Design review: a nanobody against an anaerobic ribonucleotide reductase activator

The target is the anaerobic ribonucleoside-triphosphate reductase-activating protein from Eubacteriales, or possibly one domain of it. The site is made almost entirely of loops, and the binder is a 118-residue nanobody.

Target sequence: MITTMRIAGTIKHSLVNGPGIRFVVFFQGCIHHCKGCQNMDTWDPDGGESIEPDELIEMIRNTKHLDGVTLSGGDPFMQAQSAAYVAKACHDMGLSVWCYTGYTYEEIMEGKAPEGAVELLGETDVLVDGRFEIDLKSEECLYRGSTNQRLIDTKESIAKEYVCDWRQTD

Starting binder: EVQLVESGGGLVQPGGSLTLSCAASGFTFSKYDMAWYRQAPGKKRELVAAILRSGSLYYMDSVKGRFTISRDNAKNSVYLQMNSLRAEDTAVYYCARANLSWGEDYSWGQGTLVTVSS

Modelled complex:
């Protein structure tokens, strides 16, 4: 069901939320509440601002010089149906989609994430999964906050029926 | 400690040129993507150009063809050659290092003012 979204904000041209230059959507709402979370102001599902999915899609369409879109913030899986709708539109524009979540790939496949989670996963090229864990924090983790989080090649993982790591090419 | 020190800003007439420099220290320069951002009065800071550690270059449409970003890993420096300057290029220009961790997204210099005015 595609409904009005709540977002904390956007960054049009980020170098730090995935490879290349990416449009970042910071979703509002998160149930994980990880200790030391960098985005604590996105936890409240009633915070942020309202935006229609098609309005967000047009913002992305009108932003030039993008390699992809990154879904981040609180947890995009809390609004998975709308996130999947936006992600599909990004693919139609030729943009890759990265998604950050506190769920694990296994939790999503086991039906433990909200309705629409499998659809969002299907529109995600790389899933950055797992809860941020302050005791495992590393500034050397490429595109991750802590070493327990994974960079998952979603398409390959679904096809092979086991988790396949995404590999950074230099 | 990470330090980024911009230089080369100033007052220039429309159509003129400036070269901005950013001297970096406190980190292994070649491992990081670097960028120039700018902030005009009353506007949000925006990306101008990026040079990735791979050598890949990105430019915003408003500056493409007029600005050239480059880096010299031996000198720990990144440069922005600005040609054919326009009044809309007036801004404080910031050198930025894209951080590798989820924490602070960028490390910033203090900025250098570029004013394009008759």
């Amino acid at each position: 069901m595609i409904t009005t979204m709540r977002i904390a904000g956007t960054i049009k041209h980020s170098l730090v939320n995935g490879p290349g230059i990416r449009f970042v959507v910071f979703f509002q709402g998160c149930i994980h509440h990880c200790k030391g979370c960098q985005n604590m102001d996105t936890w409240d599902p009633d915070g942020g601002e309202s935006i229609e999915p098609d309005e967000l899609i047009e913002m992305i369409r009108n932003t030039k010089h993008l390699d992809g879109v990154t879904l981040s913030g609180g947890d995009p899986f809390m609004q998975a149906q709308s996130a999947a709708y936006v992600a599909k539109a990004c693919h139609d524009m030729g943009l890759s989609v990265w998604c950050y979540t506190g769920y694990t790939y296994e939790e999503i496949m086991e039906g433990k994430a909200p309705e629409g989670a499998v659809e969002l996963l299907g529109e995600t090229d790389v899933l950055v999964d797992g809860r941020f864990e302050i005791d495992l924090k590393s500034e050397e983790c490429l595109y991750r906050g802590s070493t327990n989080q994974r960079l998952i090649d979603t398409k390959e993982s679904i096809a092979k029926e086991y988790v396949c790591d995404w590999r950074q090419t230099d | 400690e990470v330090q980024l020190v911009e230089s080369g800003g100033g007052l220039v007439q429309p159509g003129g040129s400036l070269t901005l420099s950013c001297a970096a220290s406190g980190f292994t320069f070649s491992k990081y993507d670097m960028a120039w951002y700018r902030q005009a009065p009353g506007k949000k800071r925006e990306l101008v150009a990026a040079i990735l550690r791979s050598g890949s270059l990105y430019y915003m449409d408003s500056v493409k063809g007029r600005f050239t970003i480059s880096r010299d890993n031996a000198k720990n420096s990144v440069y922005l050659q600005m040609n054919s300057l326009r009044a809309e290029d007036t801004a404080v220009y910031y050198c930025a290092r894209a951080n590798l961790s989820w924490g602070e997204d960028y490390s910033w210099g203090q900025g250098t003012l570029v004013t394009v005015s008759s």

Numbering runs sequentially along each chain, without an antibody scheme. The site takes in target residues H13 to I21, K64 to D67 and K137 to G145, along with Q38 and the strand residue Y100. All structures and binding outcomes here are computed by a model, not measured. Each trial alters the best design so far, called the parent, and is compared with it.

Trial 1 makes the change S56->K in the binder's CDR2. The way I see it, this is a large predicted gain for binding. The serine has no stable partner, while the lysine forms a salt bridge with target D67. Its length and positive charge probably explain the gain, although CDR3 contacts shift too: binder W102 meets target R144, binder E104 pairs with target K137 near the like-charged E139, and binder D105 eases off target V16. K56 is carried forward.

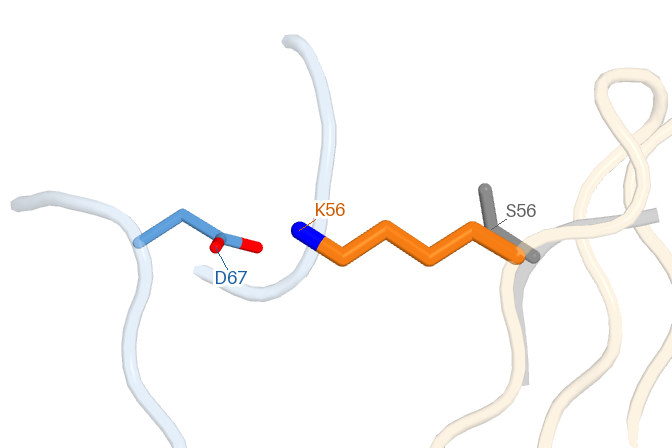
S56->K beside target D67, with the old side chain in gray, the new one in orange and the target in blue. Only one of the repeated predictions is pictured each time, with dashes for its possible hydrogen bonds; the text counts only contacts that most of the models share.

Trial 2 combines L52->H and Y58->N in CDR2. Their predicted effect on binding, judged against the parent, is a large reduction. Position 52 only grazes the target before and after. Binder Y58 lies against target I21 and D67 and hydrogen bonds to D67, whereas asparagine keeps only the I21 contact. The salt bridge to target K137 also disappears. Losing the tyrosine is a plausible cause, but this pair cannot apportion the blame. The parent stands.

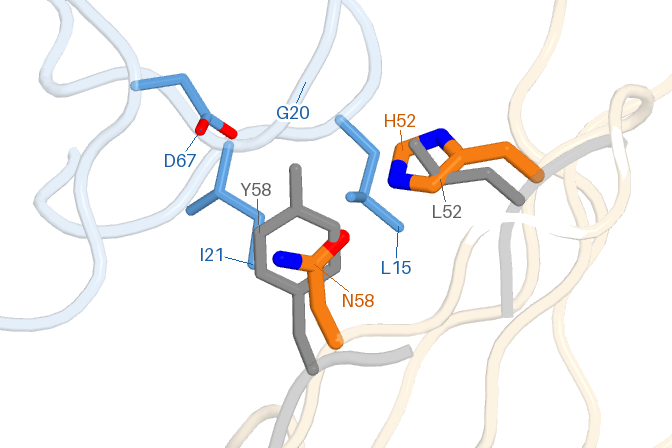
L52->H and Y58->N with target L15, G20, I21 and D67.

If you make W102->A in CDR3, as trial 3 does, predicted binding goes up. The tryptophan touches target N39, Y100, R144 and G145. Alanine keeps Y100 and R144, along with the backbone-to-backbone hydrogen bond to R144. The shorter reach does not itself explain a gain, though the bulky indole may be awkward to accommodate here. A102 joins K56 in the parent.

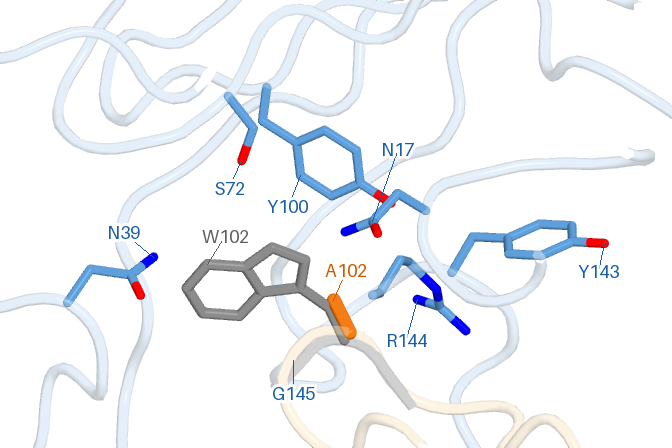
W102->A among target N39, Y100, Y143, R144 and G145.

Trial 4 is Y58->L alone. From what the model says, it likely diminishes binding. Leucine still rests against target I21 but gives up both the packing and the hydrogen bond with D67. In CDR3, binder S101 also loses its hydrogen bonds to the backbone of target S138 and R144. Hydrophobic bulk seems to do only part of the job at 58, where tyrosine offers a ring and a hydroxyl that reaches the carboxylate. Y58 stays.

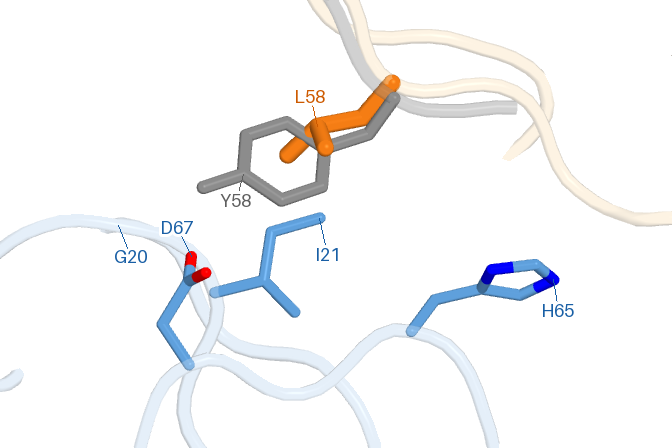
Y58->L with target G20, I21, H65 and D67.

Now, when it comes to Y59->F in CDR2, trial 5, predicted binding stays about where it was. The tyrosine only brushes target H65, and the phenylalanine hydrogen bonds to it through the binder's backbone. Such a bond needs no particular side chain, and the hydroxyl appears to contribute little. The change is not kept.

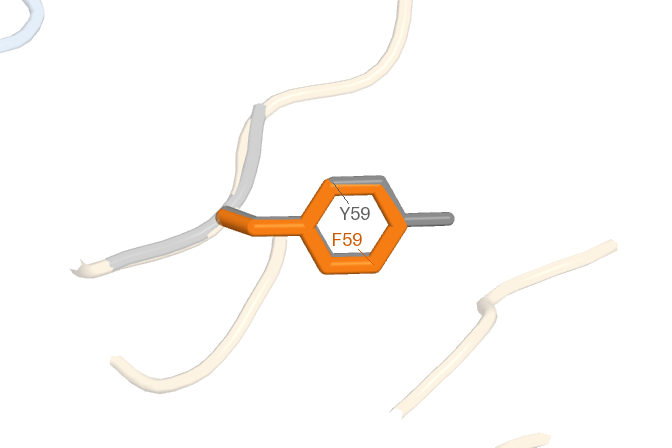
Y59->F, with no target residue near enough to be drawn.

Trial 6 pairs A98->L with Y106->F in CDR3. As I read the prediction, this is a large loss for binding. In the parent, binder A98 sits against target L15, while binder Y106 covers target L15 and V16 and hydrogen bonds to the L15 backbone. The model cannot place the variant reliably, so its contacts are unknown. Leucine may crowd the space, and phenylalanine lacks the hydroxyl, but neither explanation is isolated. Both changes are dropped.

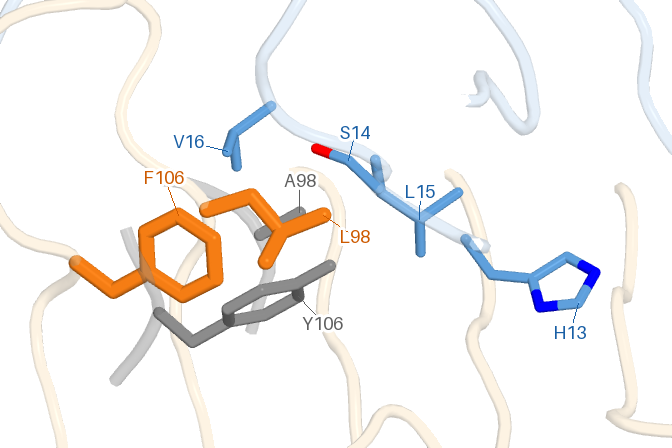
A98->L and Y106->F with target H13, S14, L15 and V16.

In trial 7, the predicted effect of N99->S on binding is roughly neutral. This CDR3 position barely reaches target V16 with either side chain, which suggests a marginal role. Binder S101 loses its hydrogen bonds to the target backbone at no evident cost. The parent keeps N99.

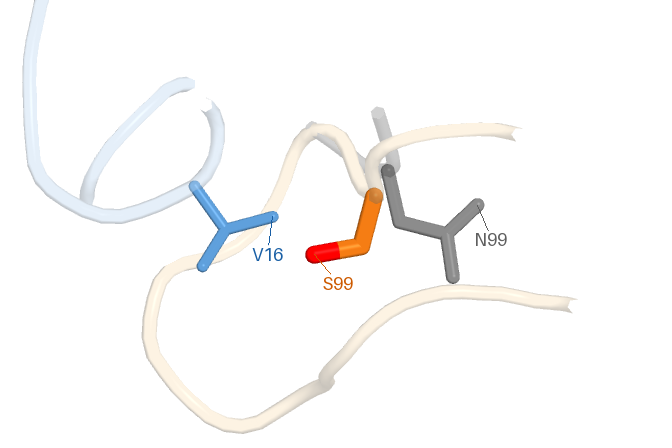
N99->S near target V16.

If you make A102->M and Y106->V together, as in trial 8, predicted binding goes down sharply. Methionine preserves alanine's contacts with target Y100 and R144. Valine at 106 loses the packing and hydrogen bond with target L15 and only skims V16. The contacts point to the shortened side chain at 106, although methionine is not tested alone. Neither change is retained.

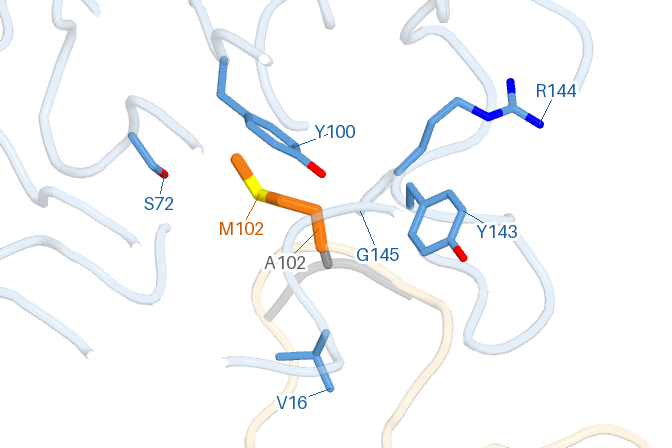
A102->M with nearby target residues, including Y100, Y143, R144 and G145.

Trial 9 combines Y59->N in CDR2 with D105->G in CDR3. According to the model, the pair likely enhances binding. Both positions remain on the fringe, 59 by target H65 and 105 by target V16. Binder S101 loses its hydrogen bonds to the target backbone and binder A102 leaves target Y100, so the contacts do not explain the gain. Glycine might let CDR3 bend more comfortably, but neither change can take the credit alone. Both enter the parent, alongside K56 and A102.

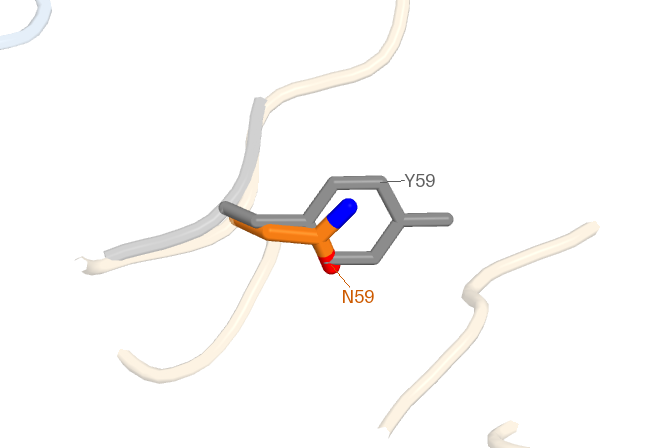
Y59->N, with no target residue within drawing distance.

When it comes to L52->V, trial 10, modelled binding is about the same. Leucine rests on target G20 in this parent, and the shorter valine trades that for a faint touch on target L15. The G20 contact therefore seems to be worth little. L52 remains.

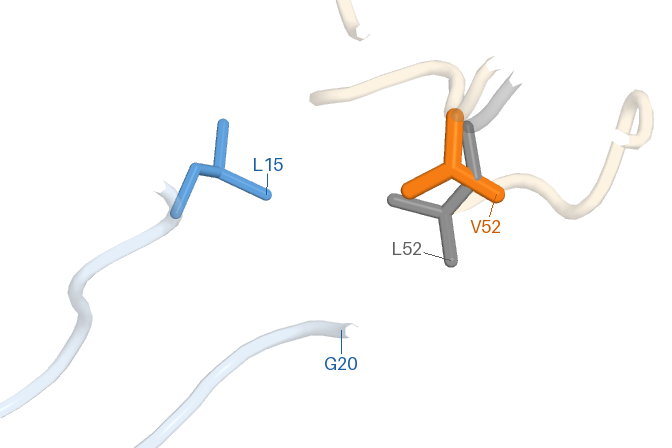
L52->V with target L15 and G20.

Trial 11 brings together L52->F in CDR2 and L100->V in CDR3. I read this as a predicted loss for binding. Phenylalanine extends the contact from target G20 to L15 and I21. Valine at 100 keeps the packing with target L142 and the backbone hydrogen bond to Y143, and adds target E140. Binder S101 also regains its hydrogen bonds. These added contacts leave the loss unexplained, though the larger ring or the beta-branched valine could fit poorly. The parent is unchanged.

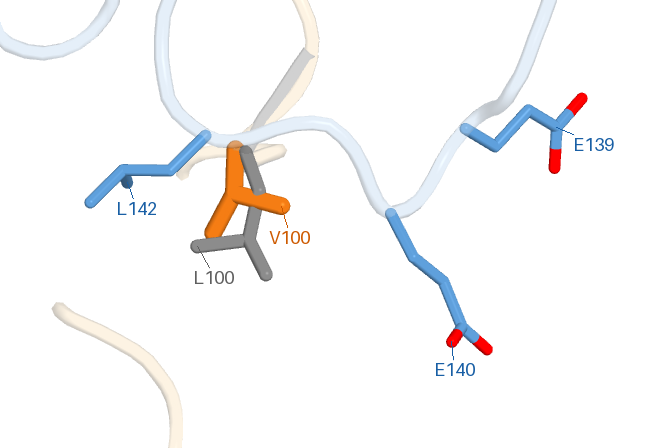
L100->V with target E139, E140 and L142.

Trial 12 makes L100->G and Y106->L. Against the parent, the computed effect on binding is a large reduction. Glycine holds the backbone hydrogen bond to target Y143 but has no side chain to lay against L142. Leucine at 106 reaches target V16 but loses both the packing and the hydrogen bond with L15. Stripping cover from these hydrophobic residues probably accounts for the drop, in unknown shares, and the return of binder S101's hydrogen bonds does not offset it. Both changes are set aside.

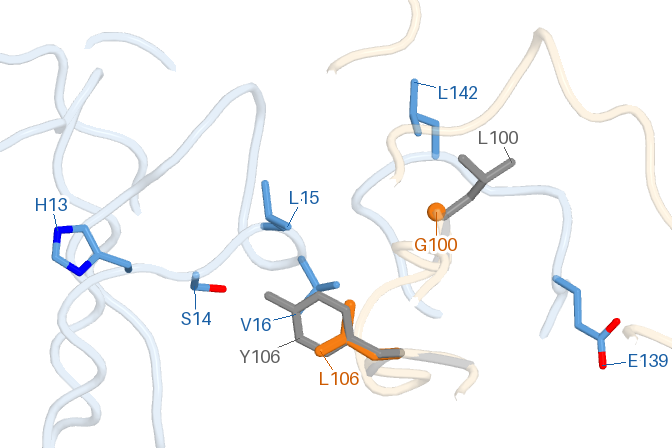
L100->G and Y106->L with target residues including L15, V16, E139 and L142.

If you make A102->E, as in trial 13, predicted binding more or less stays put. Glutamate keeps the packing and backbone hydrogen bond with target R144 and adds contact with target Y100, while binder S101 bonds to the backbone of target S138. No salt bridge forms with the arginine. The backbone appears to do the useful work at 102, and alanine stays.

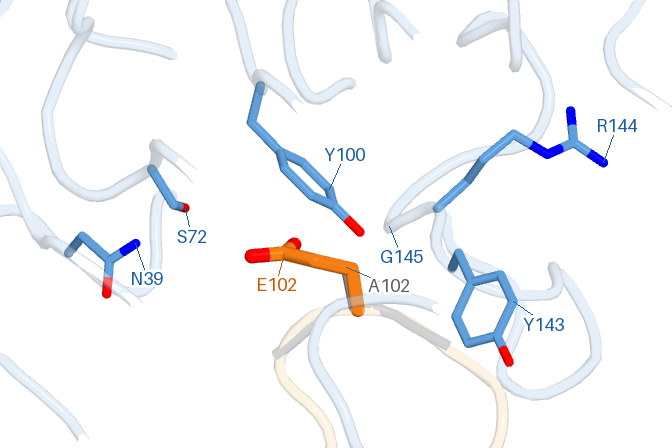
A102->E among target N39, Y100, Y143, R144 and G145.

Trial 14 pairs L52->E with E104->H in CDR3. From what the model says, this likely weakens binding. Glutamate at 52 gives up target G20 and puts a negative charge near target D67. Histidine at 104 still touches target E139 and removes the like-charge pairing there, but forfeits the salt bridge to K137. Binder A98 also comes away from target L15. Repulsion at D67 is a reasonable suspect, though the lost contacts may contribute. Neither change is kept.

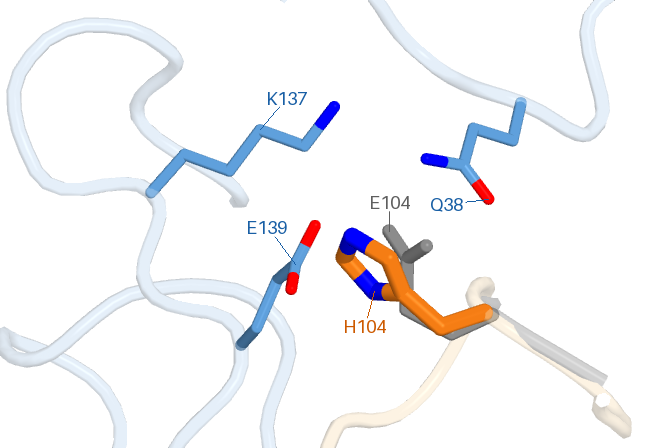
E104->H with target Q38, K137 and E139.

With N59->Q and A102->L, trial 15, expected binding stays about where it was. Glutamine, like asparagine, hardly meets target H65. Leucine at 102 adds target Y100 and preserves the interactions with R144. There seems to be room for a medium-sized side chain here, but little reward for filling it. The parent stands.

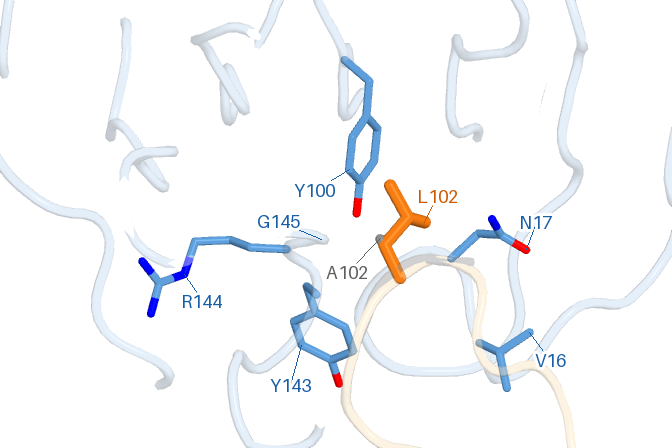
A102->L among target residues including V16, Y100, Y143 and R144.

Trial 16 is E104->Y. The way I see it, this is a predicted non-event for binding. Glutamate forms a salt bridge with target K137 while sitting near the negative E139, and tyrosine instead lies along target K137, S138 and E139. Binder S101 regains its hydrogen bonds. Broader packing and relief from repulsion may balance the lost salt bridge. E104 is retained.

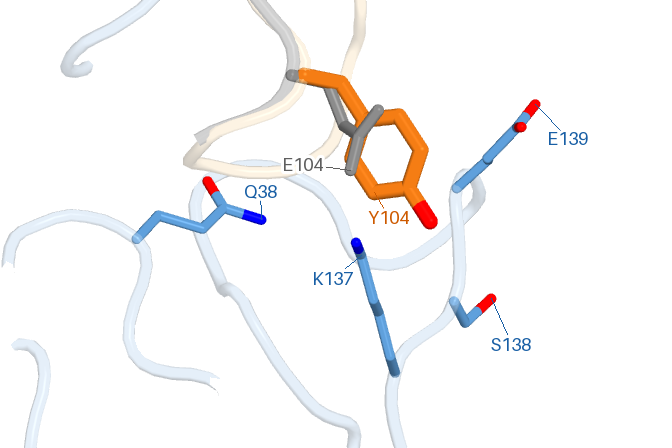
E104->Y with target Q38, K137, S138 and E139.

The best design of the series is the one from trial 9, carrying S56->K, Y59->N, W102->A and D105->G. It is predicted to bind far better than the starting binder, and its interface is modelled with confidence.

Final binder: EVQLVESGGGLVQPGGSLTLSCAASGFTFSKYDMAWYRQAPGKKRELVAAILRSGKLYNMDSVKGRFTISRDNAKNSVYLQMNSLRAEDTAVYYCARANLSAGEGYSWGQGTLVTVSS

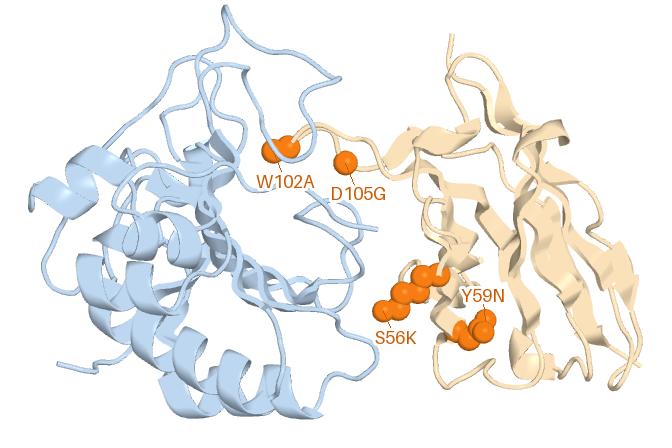
The whole final complex, with the target in pale blue, the binder in pale orange and the side chains that differ from the start as orange spheres.

The predictions favor a binder that meets target D67 with a lysine at 56 and a tyrosine at 58, whose ring also covers target I21. They favor another tyrosine at 106, lying over target L15 and V16 and hydrogen bonding to the backbone. Every variant lacking it fares far worse, though each carries a second change. Binder A98 and L100, against target L15 and L142 respectively, are sensible to keep, with the same caveat. Binder framework residues L47, M60 and D61 support the interface around target H13, K64 and H65, but are untested.

Along target Y143 and R144, the binder pairs through its backbone at 100 and 102. Alanine is enough at 102, and glutamate or leucine is tolerated. There is also some latitude at 59, 99 and 104, while 52 accepts leucine or valine. Glycine at 105 is favored in company with asparagine at 59. The predictions argue against tryptophan at 102, against shortening the tyrosines at 58 and 106 and, more tentatively, against placing an acid near target D67.